The target was a beta/gamma crystallin 'Greek key' domain-containing protein from Physalacriaceae.

Target sequence, possibly a single domain of the protein: MYFSTKSVAAFILSTLAFAYAAPAGVYFCVDPSFQGSCAYVTAEAGTCISFAAGDSWNKAISSILPDVSTVCTFYSAVNCTGTTFQVTKEYATLVGTGFNEQASSFACS

Starting minibinder sequence: QKNIFKVRKIKGNEKFGIERIVRFEFEKGYLIIAPQAKDKEFKVLVSNNYKLENLKKNWKEIKKVLKEEEGFSEEDLKEVYELALEKIKLLQ

Co-folded model of the target and the binder:
């Protein structure tokens, strides 16, 4: 039996949700064309998500699909520092952009 | 039975709050459904080339996979469809 927090949250948040910015989400994969290992991350807008040096995601991303109307900035170093690549749309490959397998952190909005 | 899409089931990541990812791959485009690891909520993403006619044409088979293999309720299936429509509409 599943209790859907969406049903409860929708009722309660229908009056409060207009004051709450929706979380930003992005889908990304290790290989081009969304192959290999993939992940989907959601966080409050502006939250920096970092991949530590030992994380299998560090310097590994080759394809990116942000959620509709979401903009993500990917960074070459942790804590959203270093050089940047802004993603406003689907990138089936990062080859040729200068950012293929270069991201160590990102933040979306 | 002729498959007009491929289904890829991708392990979630508890660090990111995602239980699992179900990706429907069409000739061009993707429909991605990601249940959260806690509580039964999910997100829907669509690729840029995914169109309304693709959703309508394939919905019967998409529902079958989600219901039989992923345990979605009829209420969840209705919501997935509505969310997918919304995302397609925002993309045009």
């Amino acid at each position: 039996m599943y209790f859907s927090t969406k049903s409860v949250a929708a009722f309660i948040l229908s009056t409060l949700a207009f004051a709450y910015a929706a979380p930003a989400g992005v889908y990304f994969c290790v290989d081009p064309s969304f192959q290999g290992s993939c992940a989907y991350v959601t966080a409050e807008a502006g939250t920096c998500i970092s991949f530590a040096a030992g994380d299998s995601w560090n310097k590994a991303i080759s394809s990116i699909l942000p959620d509709v109307s979401t903009v993500c900035t990917f960074y070459s170093a942790v804590n959203c520092t270093g050089t940047t690549f802004q993603v406003t749309k689907e990138y089936a490959t990062l080859v040729g952009t200068g950012f293929n397998e270069q991201a160590s952190s990102f933040a979306c909005s | 039975q002729k498959n007009i899409f491929k289904v890829r089931k991708i392990k979630g990541n508890e660090k990111f709050g995602i239980e699992r990812i179900v990706r429907f791959e069409f000739e061009k485009g993707y429909l991605i459904i990601a249940p959260q690891a806690k509580d039964k909520e999910f997100k829907v993403l669509v690729s840029n080339n995914y169109k309304l006619e693709n959703l309508k044409k394939n919905w019967k088979e998409i529902k079958k996979v989600l219901k039989e293999e992923e345990g979605f309720s009829e209420e969840d299936l209705k919501e997935v469809y509505e969310l997918a429509l919304e995302k397609i509409k925002l993309l045009q």

All structures and binding outcomes described here were predicted by computation, and none was measured.

## Trial 1: I21L

The mutation I21L made the binder far less likely to bind, by the model, than the starting design, which remained the reference. On the binder's second strand, I21 had rested against target Y27, A39 and Y40. With leucine, no reliable complex was predicted. Since the two residues are isomers, this site appeared sensitive to shape as well as hydrophobicity.

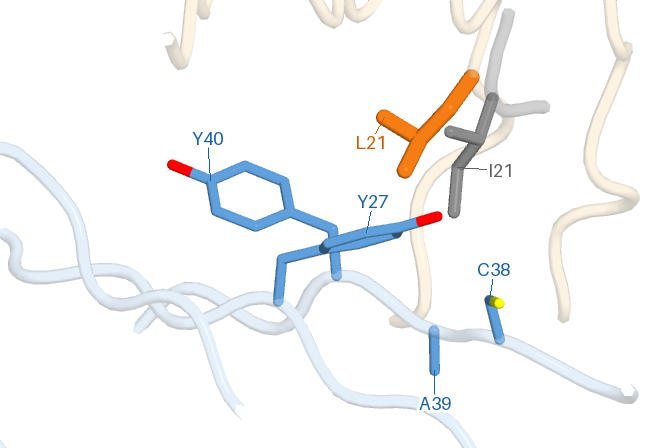
The mutation I21L beside target Y27, C38, A39 and Y40, with the old side chain in gray, the new one in orange and target residues in blue. Throughout, dashed lines are the polar contacts of just the one model drawn; the text counts only contacts that most of the models share.

## Trial 2: K15M, R23W, E79Q

Together, K15M, R23W and E79Q sharply lowered the modelled likelihood of binding and were discarded. Binder K15, in a loop, had formed a salt bridge with target D55, while R23, on the second strand, had hydrogen-bonded to target Y27 and the F34 backbone. Neither methionine nor a bulky tryptophan would readily reproduce that chemistry, but no dependable pose emerged to confirm this. Binder E79 had made no lasting contact.

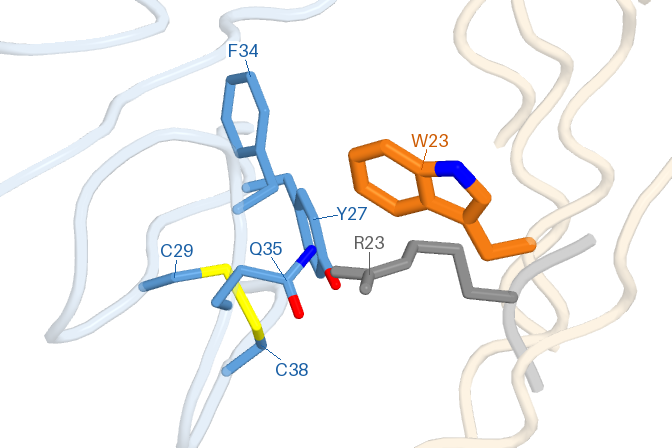
R23W near target Y27, F34 and Q35.

## Trial 3: I21F, Y30F, E79M

With I21F, Y30F and E79M, the binder was about as likely to bind, by the model, and the reference stood. Binder F21 kept the partners of isoleucine. On the third strand, F30 lacked the hydroxyl for tyrosine's hydrogen bond to the target S33 backbone, but touched target Y27, F34 and L65. Binder M79 stayed out of contact. The pose shifted, bringing the binder's loop against target T42, F51 and D55 while I10 left target C38, so gains and losses may have cancelled.

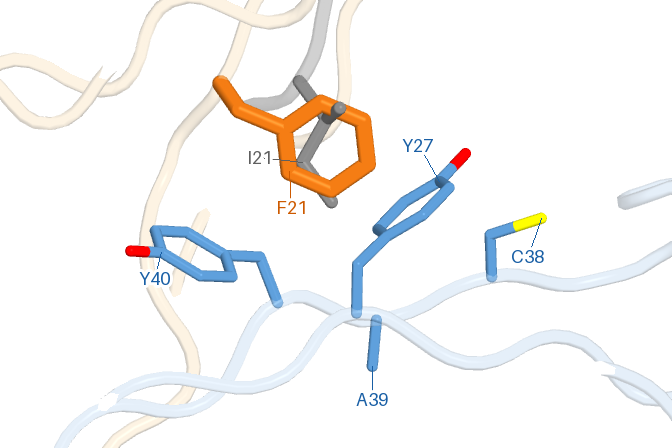
I21F beside target Y27, A39 and Y40.

## Trial 4: I10L, I18P, A34F

The combination of I10L, I18P and A34F was judged much less likely to bind and was dropped. Binder I10, on the first strand, had touched target C38, and both I18 in the loop and A34 on the third strand had met target Y40. Proline may have distorted the loop, or phenylalanine crowded that ring, but the model found no convincing arrangement to examine.

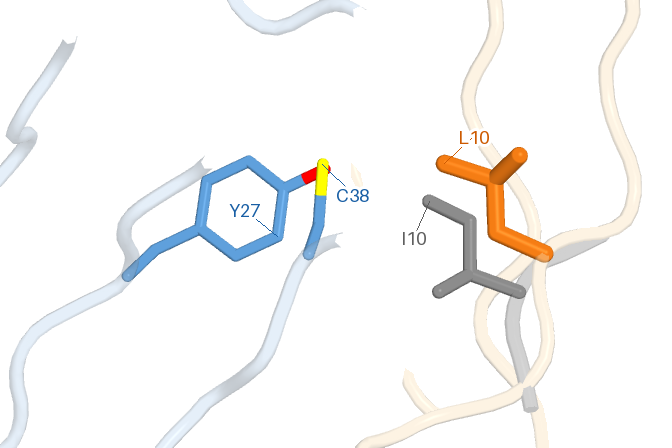
I10L near target Y27 and C38.

## Trial 5: R23Q

By the model, R23Q made binding far more likely, and this design became the reference. Glutamine preserved arginine's hydrogen bonds to target Y27 and the F34 backbone, although it no longer lay against F34. Nearby, binder R8 settled against target Q35, binder E25 hydrogen-bonded to that same residue, and binder Y30 met target S33. A shorter, neutral side chain seemingly satisfied the same polar partners while letting its neighbours fit more closely.

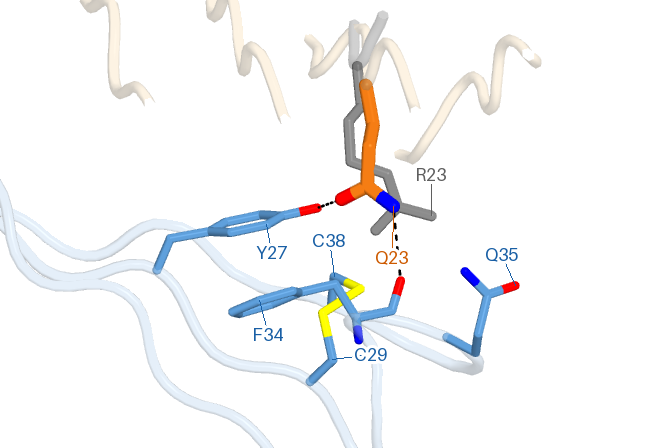
R23Q beside target Y27, F34 and Q35.

## Trial 6: K43R, N58D, A84S

Introducing K43R, N58D and A84S left the binder less likely to bind in the model, so none was kept. On the fourth strand, R43 leaned on target Y40 as lysine had, and binder K6 gained a hydrogen bond to target Q35. Helical positions 58 and 84 of the binder had no lasting target contact before or after. These contacts did not explain the decline.

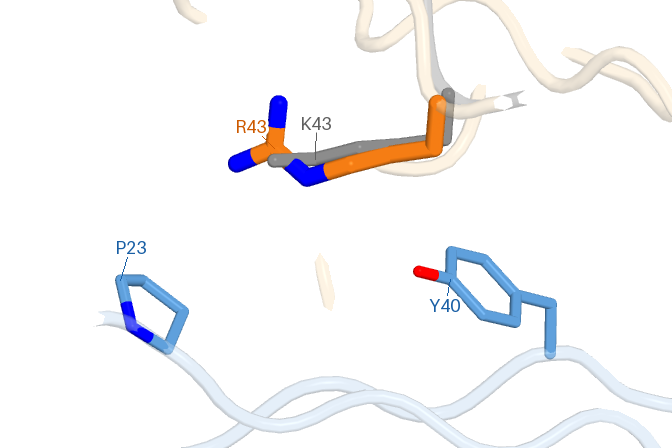
K43R near target P23 and Y40.

## Trial 7: R8Q, S47K, L91E

The modelled chance of binding fell steeply with R8Q, S47K and L91E, and the reference was retained. Binder R8 had hydrogen-bonded to the backbone of target F34 and G36, the loop residue S47 had bonded to target E90, and L91 on the second helix had covered target V68. No trustworthy pose remained. Shortening the arginine and placing a charge against valine were both plausible causes.

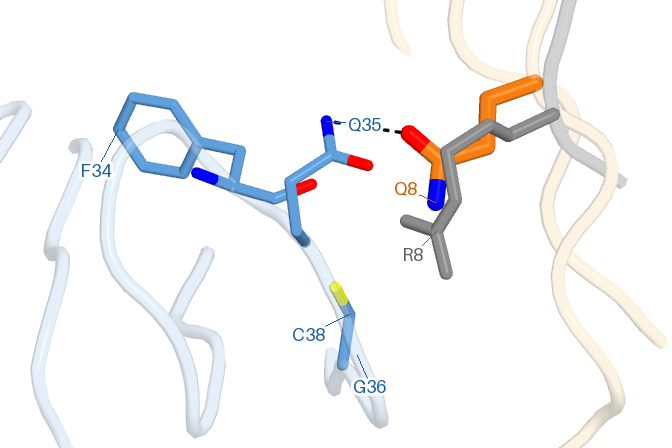
R8Q near target F34, Q35 and G36.

## Trial 8: N13D, A37K, K43F

A design carrying N13D, A37K and K43F was more likely to bind, by the model, and became the reference. In the binder's loop, D13 formed a hydrogen bond to target W57, where asparagine had made no stable contact. Binder F43 reached target T42 as well as Y40, whereas K37 stayed clear of the target. Binder K15 also regained its starting salt bridge with target D55, and F16 met target A39. Better anchoring of the loop may have helped, though the trial could not separate the mutations.

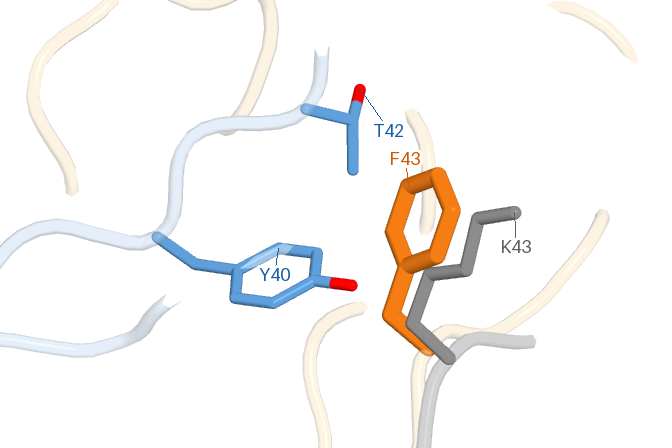
K43F beside target Y40 and T42.

## Trial 9: I21M, I32P, L45F

The model rated the binder far less likely to bind after I21M, I32P and L45F, which were rejected. Binder M21 kept target Y27 but lost A39, and binder Y30 lost its bond to the target S33 backbone. Yet P32, on the third strand, added target L65, and F45, on the fourth, added target G25, V26 and Y27. Broader contact did not compensate, perhaps because proline disrupts the backbone hydrogen bonding of a sheet.

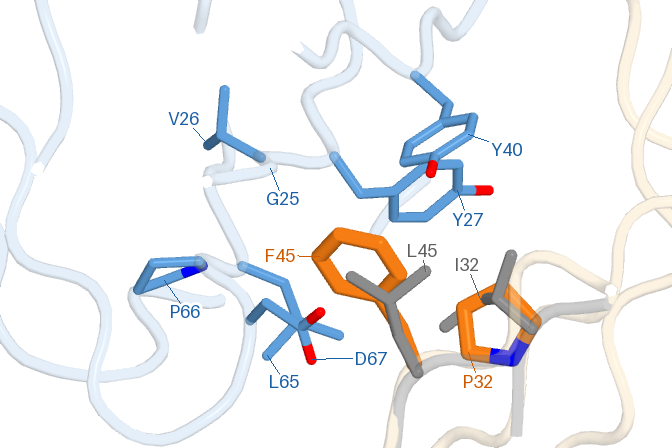
L45F and I32P near target G25, V26, Y27, Y40, L65 and D67.

## Trial 10: F43M

F43M left the predicted likelihood of binding essentially unchanged, and the reference kept its phenylalanine. Methionine still lay against target Y40 but no longer reached T42. Neither an aromatic ring here nor the contact with T42 seemed essential.

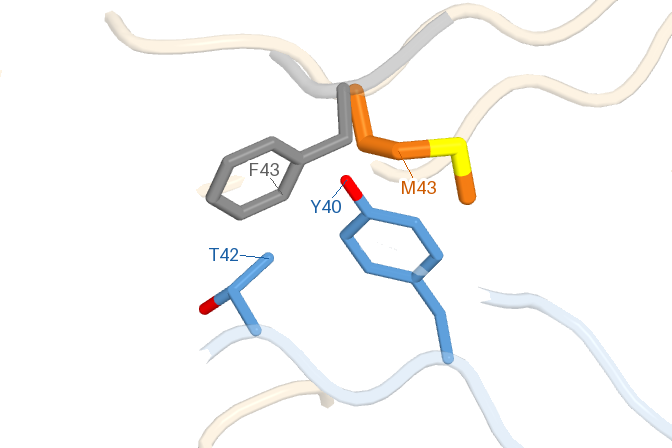
F43M beside target Y40 and T42.

## Trial 11: Q23N

After Q23N, the binder was far less likely to bind, by the model, and glutamine was retained. Asparagine only grazed target Y27 and F34, without glutamine's hydrogen bonds. Binder S47 also lost its bond to target E90, although F16 picked up target I49. The amide, one methylene shorter, probably could not reach partners that both glutamine and arginine had engaged.

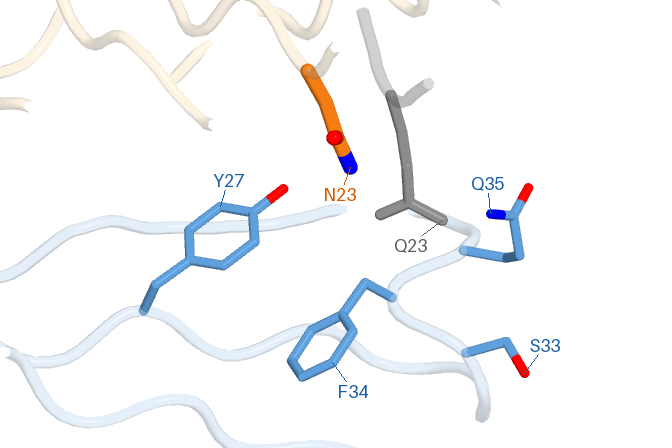
Q23N near target Y27 and F34.

## Trial 12: K15H, F16Y, K87M

Binding became much less likely in the model with K15H, F16Y and K87M, so the reference was unchanged. Binder H15 lost the salt bridge to target D55. On the second helix, M87 still touched target V68 but could not pair with D67 as lysine had. Binder Y16 kept target V41 and exchanged A39 for I49, while binder L45 and S47 parted from target D67 and E90, respectively. Removing positive charges opposite the target's aspartates was a plausible cause.

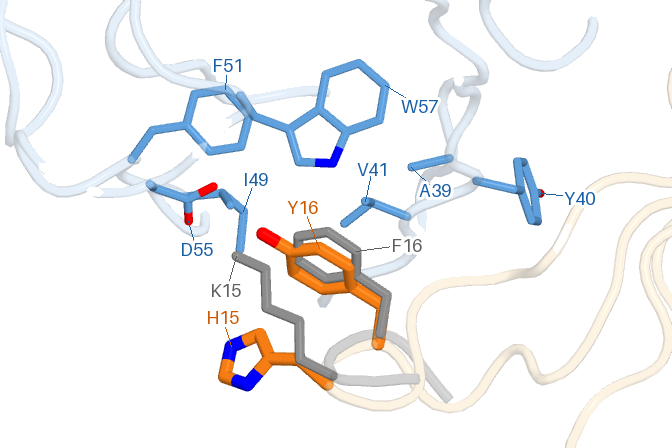
F16Y and K15H near target A39, V41, I49 and D55.

## Trial 13: I10S, I18L, F43V

I10S, I18L and F43V gave a design less likely to bind, by the model, and it was set aside. The small, polar S10 lost target C38, while binder L18 and V43 both still met target Y40. Binder I21 moved from target A39 to C38, and binder Q23 no longer lay against target Y27. Because methionine at position 43 had given up target T42 without penalty, the same loss with valine seemed a weaker explanation than the missing isoleucine at position 10.

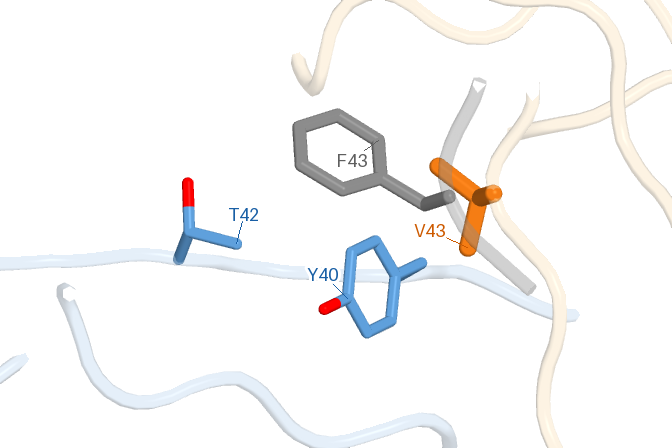
F43V beside target Y40 and T42.

## Trial 14: R8K, I10V, L45M

The mutations R8K, I10V and L45M made predicted binding far less likely and were not carried forward. Binder K8 kept the backbone hydrogen bonds to target F34 and G36 but no longer lay along Q35. Binder V10 still touched target C38, and M45 spread onto target V26, Y27 and P66. Meanwhile binder I21, Q23 and E25 lost contacts with target A39, Y27 and Q35, respectively. Individually conservative changes had apparently loosened the central fit.

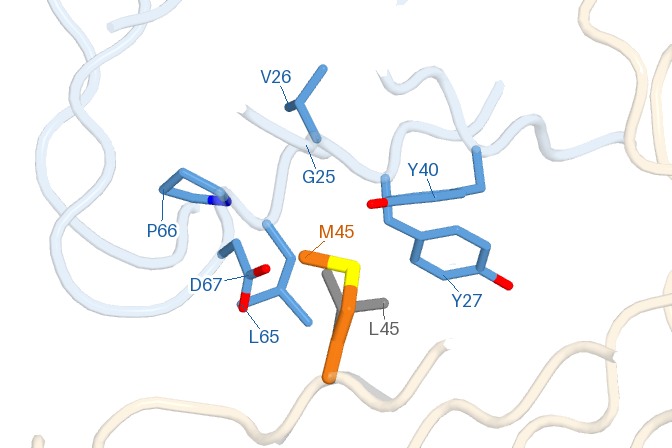
L45M near target V26, Y27, Y40, L65, P66 and D67.

## Trial 15: D13A, E25Y, L90V

With D13A, E25Y and L90V, the model considered binding far less likely, and the reference held. Binder D13 and E25, the latter on the second strand, had hydrogen-bonded to target W57 and Q35, respectively, while helical L90 had rested on target V68. The mutations removed both carboxylates and shortened a hydrophobic side chain, but without a credible pose their effects could not be traced.

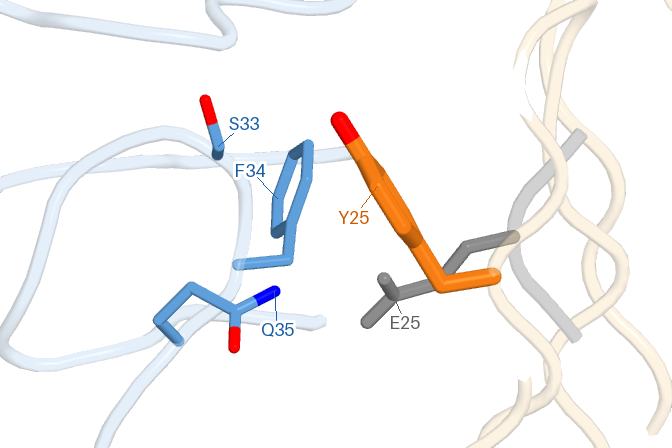
E25Y near target S33, F34 and Q35.

## Trial 16: R8K, Y30K, L90K

A binder bearing R8K, Y30K and L90K was much less likely to bind, by the model, and was discarded. Binder K30 traded the bond to the target S33 backbone for a salt bridge with target E90, and K90 still touched target V68. Binder Q23 lost its bond to the target F34 backbone, and L45 left target L65. As in trial 14, binder K8 and E25 both lost target Q35, suggesting that arginine at position 8 helped to organise this region, although R8K was never tested alone.

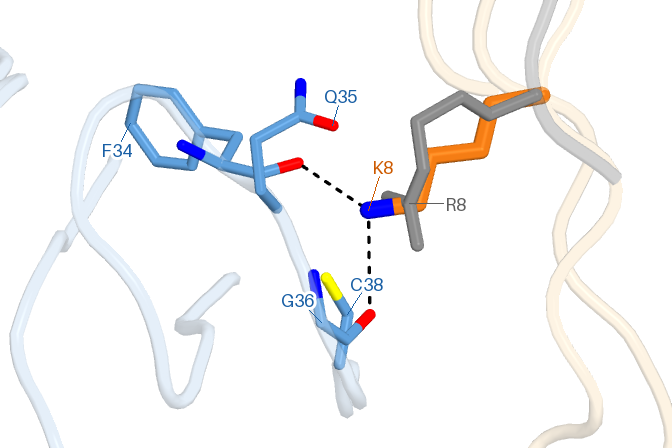
R8K near target F34, Q35 and G36.

## Trial 17: D13R

D13R reduced the modelled likelihood of binding, and aspartate stayed in the reference. Arginine formed a salt bridge with target D55 in place of the hydrogen bond to target W57. The new pairing may have been worth little because binder K15 already served D55, whereas aspartate offered an acceptor suited to tryptophan's indole NH.

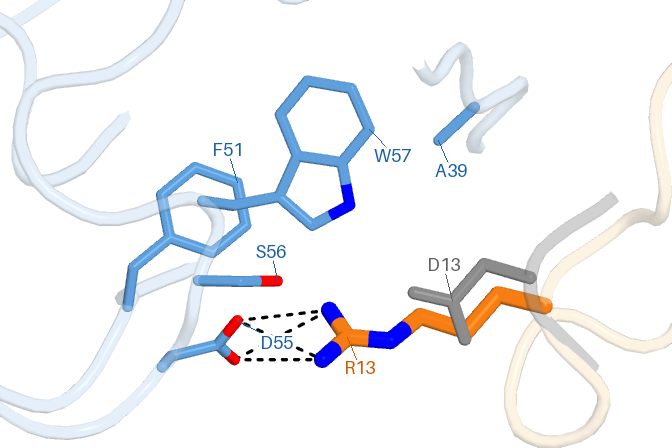
D13R near target D55 and W57.

## Trial 18: F43S

The model found the binder no more or less likely to bind with F43S, which was not adopted. Serine touched target Y40 but not T42. That so small a residue sufficed suggested that the gain in trial 8 owed little to the phenylalanine ring.

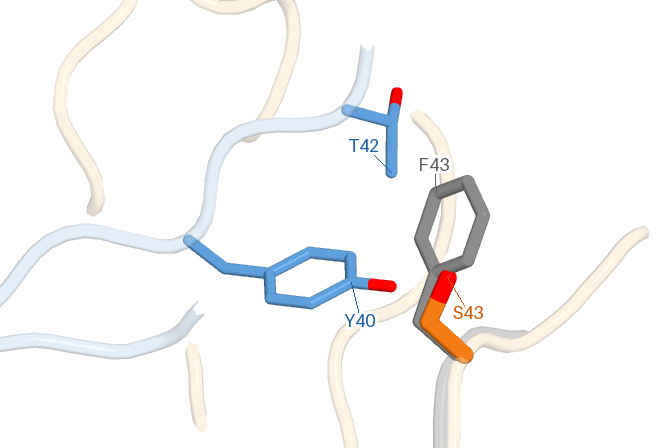
F43S beside target Y40 and T42.

## Trial 19: F5K, Y30R, P35Q

F5K, Y30R and P35Q made the binder more likely to bind, by the model, and formed the new reference. Binder R30 gave up the bond to the target S33 backbone, but lay against target F34 and L65 and formed a salt bridge with target E90. Binder strand positions 5 and 35 remained out of contact, though replacing proline may have favoured a more regular strand. Binder K6 took over from E25 in bonding to target Q35, and binder A34 met target Y40. Lysine at position 30 had made the same salt bridge in a much poorer design, so that pairing alone did not guarantee a gain.

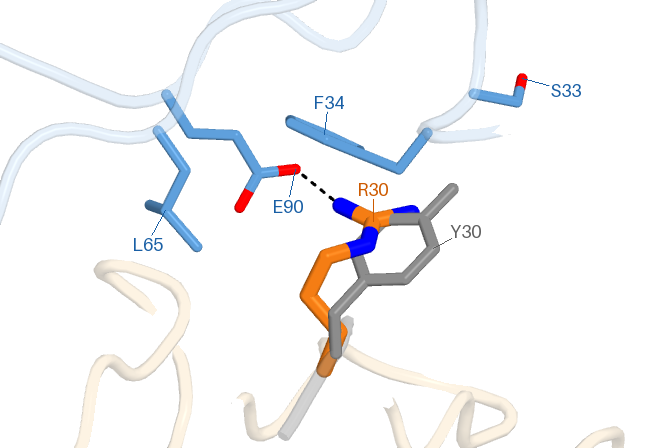
Y30R beside target S33, F34, L65 and E90.

## The best design and the target's preferences

The best design came from trial 19 and carried F5K, N13D, R23Q, Y30R, P35Q, A37K and K43F. It had a confidently predicted interface and was far more likely to bind, by the model, than the starting design.

Its sequence was: QKNIKKVRKIKGDEKFGIERIVQFEFEKGRLIIAQQKKDKEFFVLVSNNYKLENLKKNWKEIKKVLKEEEGFSEEDLKEVYELALEKIKLLQ

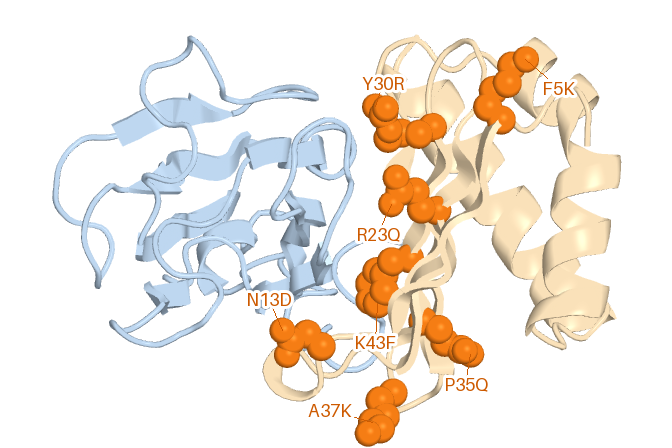
The final complex, with the target in pale blue, the binder in pale orange and side chains differing from the start as orange spheres.

The predictions favoured a closely fitted hydrophobic surface over target Y27, C38, A39, Y40, V41 and L65, supplied by binder I10, F16, I18, I21, I32, A34 and L45, with L90 and L91 covering target V68. The clearest polar preference was glutamine at binder position 23, which reached target Y27 and the F34 backbone and outperformed both arginine and asparagine.

Around this centre, the favoured designs kept binder R8 against the target's F34 to G36 loop and set binder K15, K87 and eventually R30 opposite target D55, D67 and E90, although these positions were only varied alongside others. Aspartate was preferred to arginine at binder position 13, even though its bond to target W57 was not evident in the final complex. Binder position 43 was permissive, accepting phenylalanine, methionine or serine.

The predictions argued most directly against leucine at binder position 21 and asparagine at 23. Combined mutations also cautioned against proline at 18 or 32, replacing R8, removing the lysines that faced target aspartates, and placing charges against target V68. Extra contacts were a poor guide when they came at the expense of the fit around target Y27, F34 and Q35.